Sequence changes in a minibinder against UPF0102 protein A2278_06070

The target was the bacterial UPF0102 protein A2278_06070: MPDTRGVGGLGEKIASDFLKKSGYRVIEKNFRSRYGEIDIIALDGQDIVFVEVKLRNNLSFGSGREAVSPAKQLRIIKSAVDYIKKKSLEGRNVRFDVIEVCGRRDTVEHIKSAFGSSRLYTL

The starting binder was: SRERRRRVYEALVRAIVLMDEDPEEAMRILERALAEGPGNYRQMIEVLMSYVRERIRRLRRRR

The predicted pose of the binder on its target:
């Protein structure tokens, strides 16, 4: 039986508390699907926000390139699609965020819309 | 609109079902969804397209 709770538990609690203070409604933690797991699911008004929590001990390398691997993003997206069907939330806005927790500096960084993006697409 | 987001969601489901079996059709579905206005689903579409694009490249190289 795989046990992922011990490694990320403190970071997830810090992230969850941060989201609640920021006005989000946390509605699910550690959702499992046949494709993988989602750390936190929250509501930001009308939006369903799927959150990946990253625990870091040191300074950033200077970019966010190590945030969430493409393979992990794919598994999270497949799991989100299952969640949306399970809760009959088709048609709601969807967002994928990353929260980085740095225990050494006791800081939280919330990166909204962190997946996939081409920066050249919007405006 | 809510109806447009529902249609894009359904396209995502179809693409996920097809992505390993028929990645070229999965890509066509995703490209159509992106072109028709993906709204807030753009991120999901782009991640799936990246996976499907790489799968097509790998299958073509093996031939």
């Amino acid at each position: 039986m795989p046990d992922t709770r011990g490694v990320g538990g403190l970071g997830e609690k810090i992230a969850s508390d941060f989201l609640k203070k920021s006005g989000y409604r946390v509605i699910e933690k550690n959702f499992r699907s046949r494709y993988g797991e989602i750390d936190i699911i929250a509501l930001d008004g009308q939006d369903i926000v799927f959150v990946e929590v990253k625990l870091r001990n040191n300074l950033s390398f200077g970019s966010g390139r190590e945030a969430v691997s493409p393979a992990k993003q794919l598994r999270i997206i497949k799991s989100a699609v299952d969640y949306i069907k399970k809760k009959s939330l088709e048609g709601r806005n969807v967002r994928f965020d990353v929260i980085e927790v740095c225990g050494r500096r006791d800081t939280v960084e919330h990166i909204k819309s962190a997946f996939g993006s081409s920066r050249l697409y919007t405006l | 609109s809510r109806e447009r987001r529902r249609r894009v969601y359904e396209a995502l489901v179809r693409a996920i079902v097809l992505m390993d079996e028929d990645p070229e059709e999965a890509m066509r579905i995703l490209e159509r969804a992106l072109a028709e206005g993906p709204g807030n689903y753009r991120q999901m579409i782009e991640v799936l397209m990246s996976y499907v694009r790489e799968r097509i490249r790998r299958l073509r190289r093996r031939r």

All structures and effects on binding described here were computed, not measured.

Once R5K+I16L+V47T was introduced, the binder was predicted to bind far more weakly. In the starting design, which served as the template, binder Arg5 hydrogen-bonded to the backbone of target Gly91, Ile16 lay against target Lys78 and Val81, and Val47 against target Gln73 and Ile77. The variant could not be placed reliably. Threonine may have brought an unwelcome hydroxyl to a greasy contact, but any of the three changes could have been responsible.

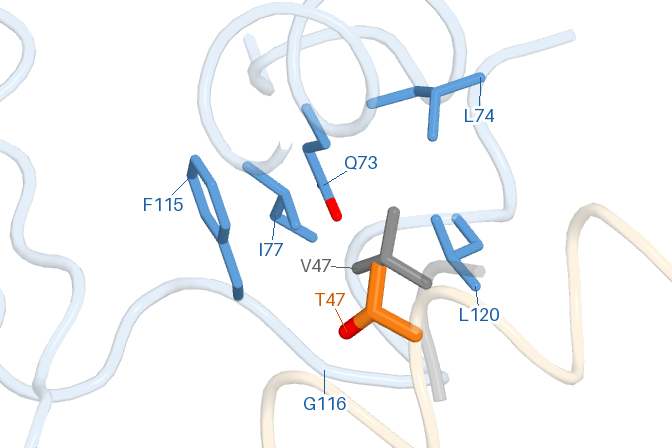
V47T, with the old side chain gray, the new one orange and target residues, including Gln73 and Ile77, blue. Each close-up shows one of several predicted models, with close polar atoms joined by dashes; the text counts only contacts that most of the models share.

The R2E+R42H+M44E variant's predicted affinity fell steeply. In the template, binder Arg2 only grazed target Gly91 and Arg42 had no lasting partner, whereas Met44 sat on a hydrophobic patch formed by target Ile77, Val94 and Phe96. No convincing complex emerged. The cost of burying a carboxylate on that patch seemed the likeliest cause, although M44E was not tested alone.

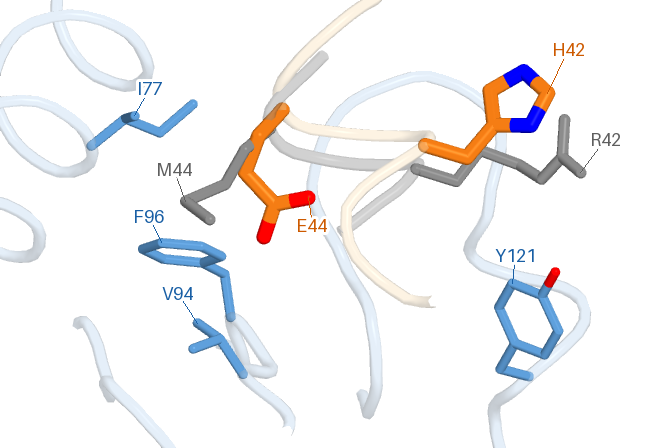
M44E and R42H, with target Ile77, Val94, Phe96 and Tyr121.

Introducing R6E gave no real shift in predicted binding. Binder Arg6 had just brushed target Glu90, and the new glutamate rested against that residue. Two neighbouring acids might be expected to repel, so perhaps their charged tips stayed well solvated. The template was kept.

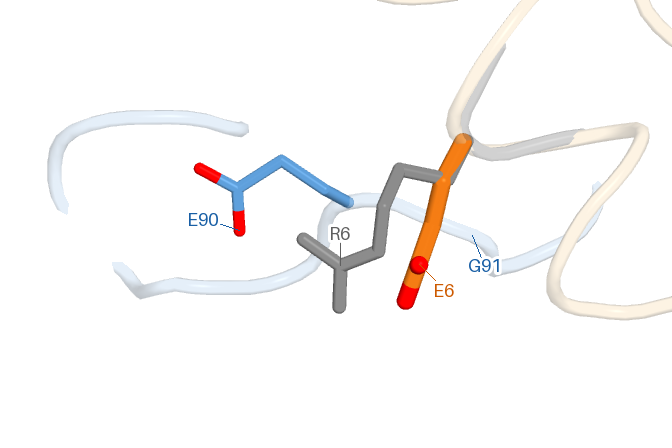
R6E beside target Glu90 and Gly91.

With R6S in place, modelled binding became neither tighter nor weaker. The small serine made glancing contact with target Glu90 and Gly91, and binder Tyr41 picked up a hydrogen bond to the backbone of target Gly91. That extra bond brought no evident advantage, and the change was left behind.

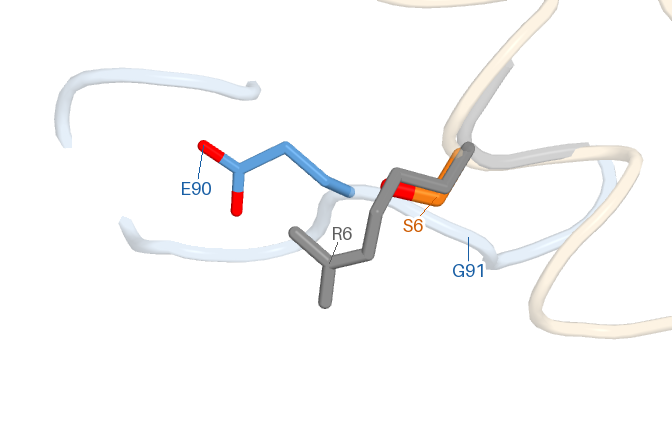
R6S beside target Glu90 and Gly91.

For I16L+Q43I+Y51F, computed affinity decreased. Binder Leu16 kept the contacts with target Lys78 and Val81. Ile43 settled on target Phe115, where glutamine had skimmed a broader surface, and Phe51 reached target Pro70 and Ala71 as well as the tyrosine's partner, Leu74. All three new side chains found packing, so the contacts did not explain the loss.

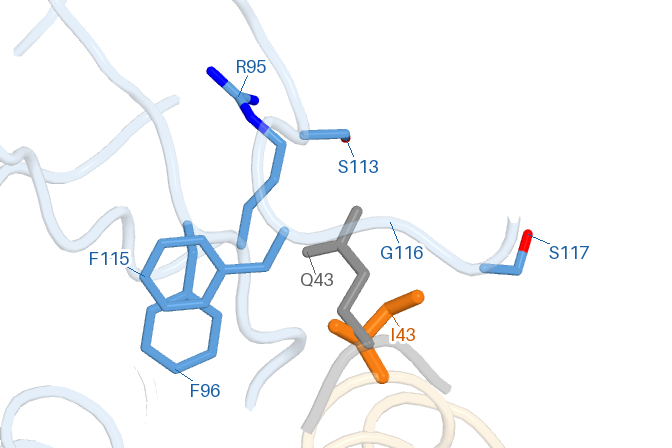
Q43I among target residues including Arg95, Phe96, Ser113 and Phe115.

Introducing G39D brought an improvement in predicted binding, and this design became the template. Neither glycine nor aspartate held a persistent contact with the target. The position lay in the binder's third helix, just ahead of its interface residues Asn40 and Tyr41, so replacing a flexible glycine may have steadied that segment.

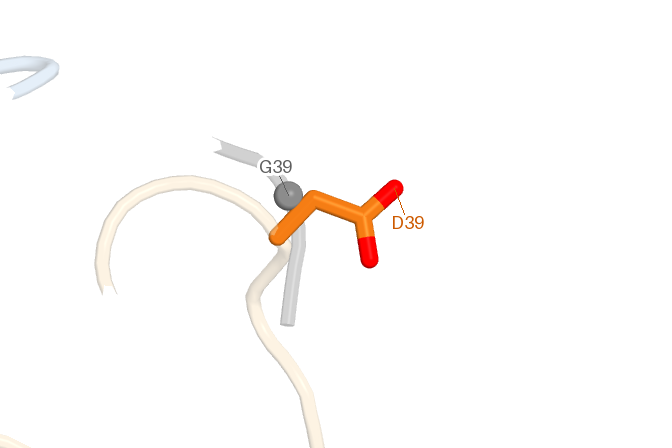
G39D, with no target residue near enough to be drawn.

Once R6N+Y9D+M44Y was added to the new template, the binder became a far weaker one in the prediction. In that template, binder Arg6 formed a salt bridge with target Glu90, and Met44 covered its hydrophobic patch. Binder Tyr9 lay across target Val81, Ile84, Lys85 and Glu90 and hydrogen-bonded to the Val81 backbone. The variant had no dependable binding arrangement. A short, charged aspartate would plausibly forfeit the tyrosine's packing, though its share of the damage was not isolated.

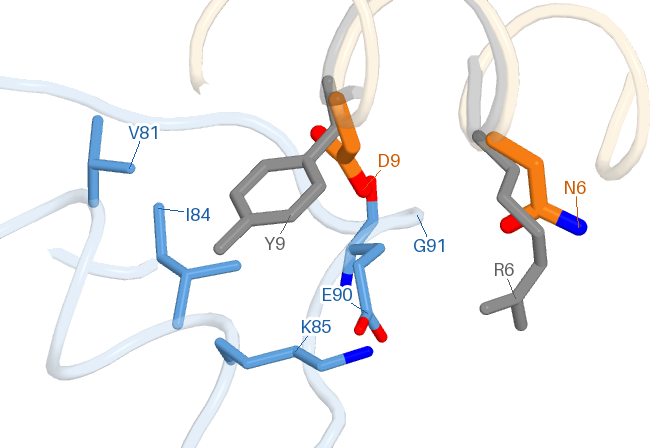
Y9D and R6N laid onto the template's pose, with target Val81, Ile84, Lys85 and Glu90.

The Y9F+M44Y variant's expected affinity decreased. Binder Phe9 preserved the ring's packing but lacked the hydroxyl for the hydrogen bond, while Tyr44 still met target Ile77, Val94 and Phe96. Binder Arg6 gained packing against target Glu90, and Tyr41 lost its hydrogen bond to that residue's backbone. The decline was milder than in the preceding design, which shared M44Y, suggesting that R6N or Y9D had added to the harm there.

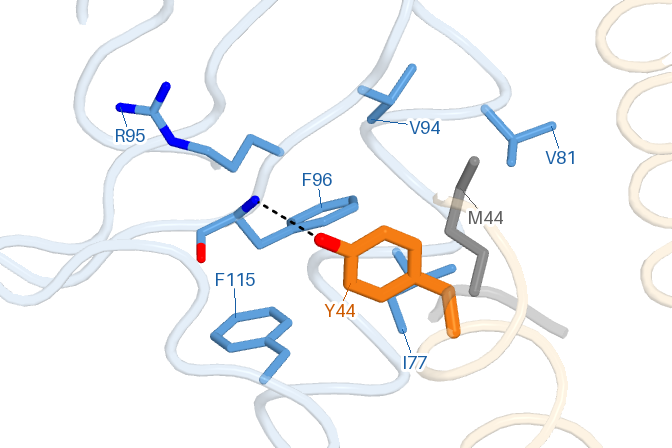
M44Y with target residues including Ile77, Val81, Val94 and Phe96.

Introducing R2K left modelled binding about where it was. Neither arginine nor lysine engaged the target consistently from this spot at the start of the binder's first helix, and the swap conserved the positive charge. The template stayed as it was.

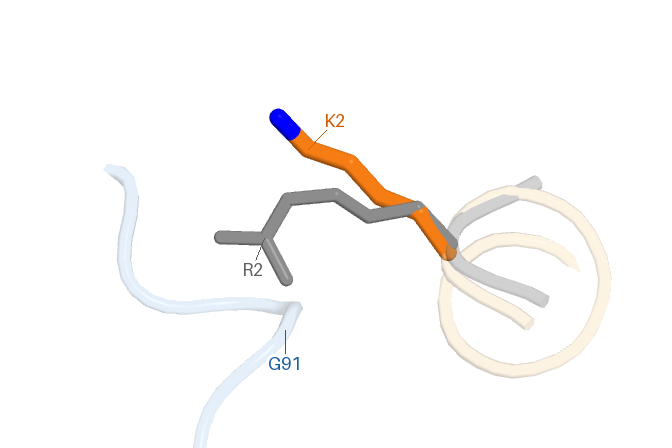
R2K with target Gly91.

With R2F+I16K+M44F, the binder was predicted to become much weaker. Binder Phe2 reached target Gly91, which arginine had not held. Lys16 retained the isoleucine's packing and formed a salt bridge with target Asp82, but also approached the like-charged target Arg34. Phe44 extended the methionine's footprint to target Ala80, Val81 and Ile84, and binder Gln43 gained target Phe96. Charge repulsion or crowding by the rigid ring at position 44 may have outweighed the added contacts.

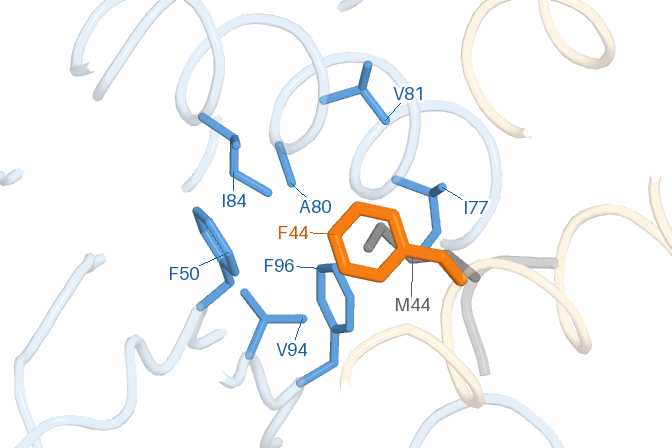
M44F among target Phe50, Ile77, Ala80, Val81, Ile84, Val94 and Phe96.

The R6K variant's predicted affinity was essentially maintained, and the change was not adopted. The salt bridge from binder Arg6 to target Glu90 gave way to a faint lysine contact. Together with the earlier glutamate and serine results, this suggested that the pairing contributed little.

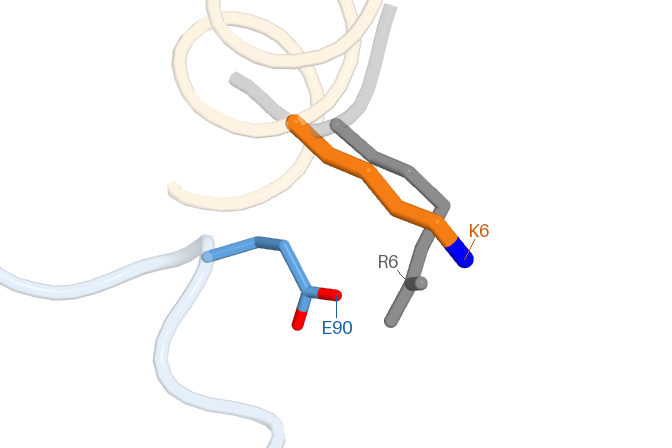
R6K beside target Glu90.

Introducing M19E produced a decline in computed binding. Binder Met19, in the first helix, had leaned on target Leu74. Glutamate instead formed a salt bridge with target Lys78, and binder Leu48 lost its contact with target Ile77. An ion pair, which must compete with water, was apparently poor compensation for that nonpolar packing.

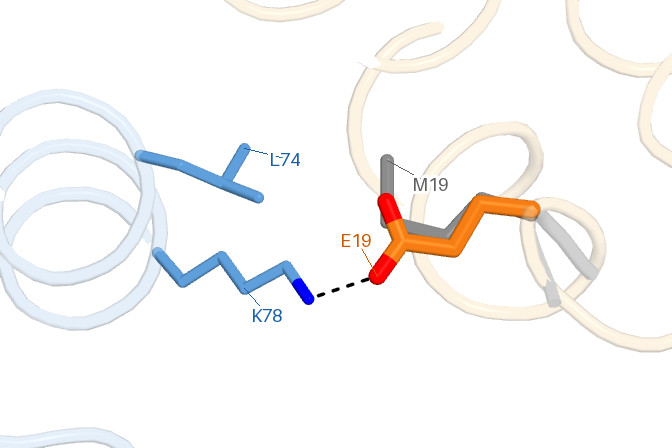
M19E with target Leu74 and Lys78.

Once M44L was introduced alone, the binder was expected to bind far more weakly. Leucine still touched target Ile77 and Phe96 but no longer reached Val94. Hydrophobicity alone was evidently insufficient here. The patch probably suited methionine's long, flexible, unbranched chain, a reading also consistent with the losses in designs carrying glutamate, tyrosine or phenylalanine at this position.

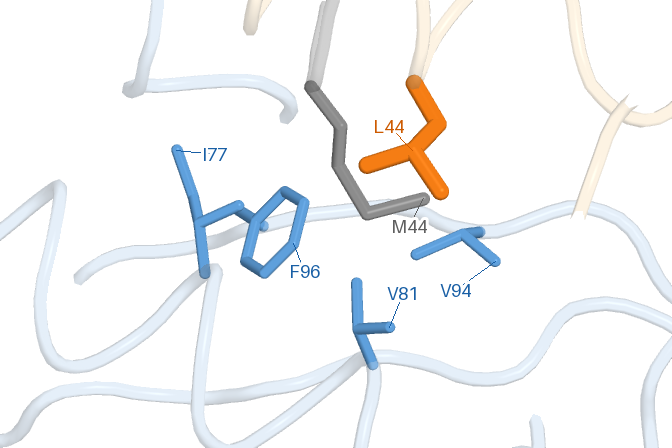
M44L with target Ile77, Val81, Val94 and Phe96.

The R6Y+L48K variant's modelled affinity dropped sharply. The changes removed binder Arg6, paired with target Glu90, and Leu48, which rested on target Ile77, and the resulting complex was too uncertain to interpret. Since position 6 had tolerated several substitutions, a lysine charge beside hydrophobic Ile77 was the stronger suspect, though the bulky tyrosine could not be excluded.

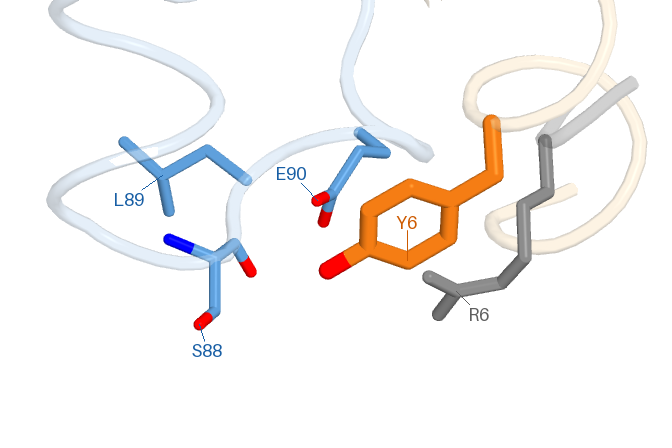
R6Y laid onto the template's pose, with target Ser88, Leu89 and Glu90.

Introducing R5N+V17E improved predicted binding, and both changes joined G39D in the template. Binder Asn5 kept the arginine's packing and backbone hydrogen bond at target Gly91, while position 17 had no regular target contact before or after. Elsewhere, binder Gln43 gained packing against target Phe96, and binder Glu46 hydrogen-bonded to the backbone of target Ser117. The shorter asparagine might have made its bond at a lower cost in flexibility, but neither change could be credited separately.

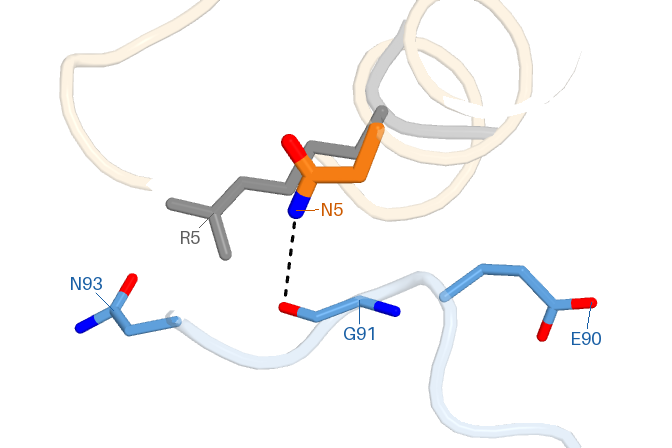
R5N with target Glu90, Gly91 and Asn93.

Once Y9L+L34V+E46R was introduced, the binder became a tighter one in the prediction, and all three changes were kept. Binder Leu9 gave up the tyrosine's hydrogen bond but packed against target Val81, Ile84, Lys85 and Glu90, and binder Leu12 now met Val81 too. Position 34, in the second helix, remained out of the interface, and Arg46 lost the glutamate's bond to target Ser117. Binder Asn5 moved its packing and backbone bond from target Gly91 to Glu90, while binder Gln43 lost a hydrogen bond to target Ser113. The smaller leucine may have let the first helix seat more snugly, although it was not tested alone.

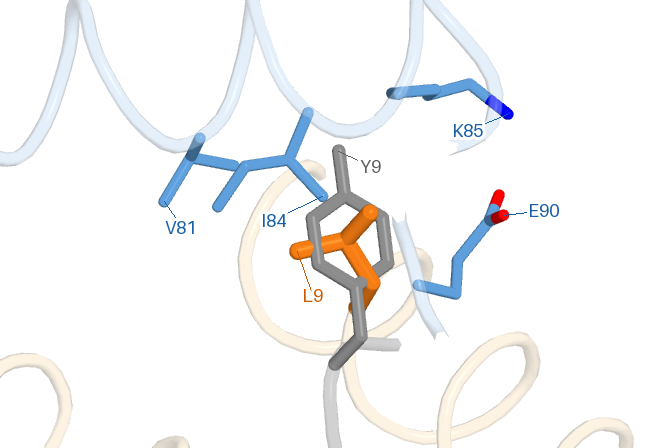
Y9L with target Val81, Ile84, Lys85 and Glu90.

The best design overall carried R5N+Y9L+V17E+L34V+G39D+E46R, had a confidently modelled interface and was predicted to bind far better than the start: SRERNRRVLEALVRAIELMDEDPEEAMRILERAVAEGPDNYRQMIRVLMSYVRERIRRLRRRR

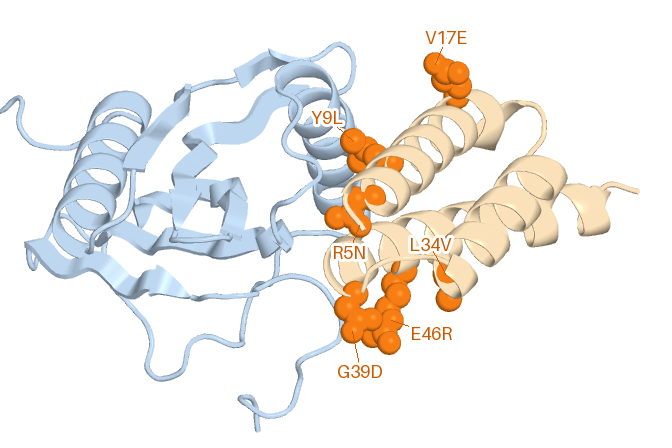
The whole final complex, with the target pale blue, the binder pale orange and side chains that differ from the start as orange spheres.

The predictions favored a binder that laid well-fitted nonpolar side chains from two helices along the target helix spanning Gln73 to Lys85 and the adjoining strand. The clearest preference was for methionine at binder position 44, which ended up against target Ile77, Val81, Ile84, Val94 and Phe96. Beside it, binder Val47 and Leu48 covered target Ile77, Tyr51 met target Leu74, and Gln43 met target Phe115. From the first helix, the aliphatic Leu9, Leu12 and Ile16 converged on target Val81. Neutral polar side chains at binder Asn5, Asn40 and Tyr41 supplied hydrogen bonds to the backbone of the target's Glu90 to Arg92 loop, although the latter two were never varied.

Away from the contacts, the predictions preferred aspartate to glycine at binder position 39, and at the rim they tolerated several polar residues at position 6. They argued against replacing binder Met44, even with leucine, and against trading Met19's packing for a salt bridge. Charges at binder positions 9, 16, 44 and 48 also looked best avoided, though that evidence came only from combined changes. Overall, they favored keeping the fit of the hydrophobic face over simply adding contacts or ion pairs.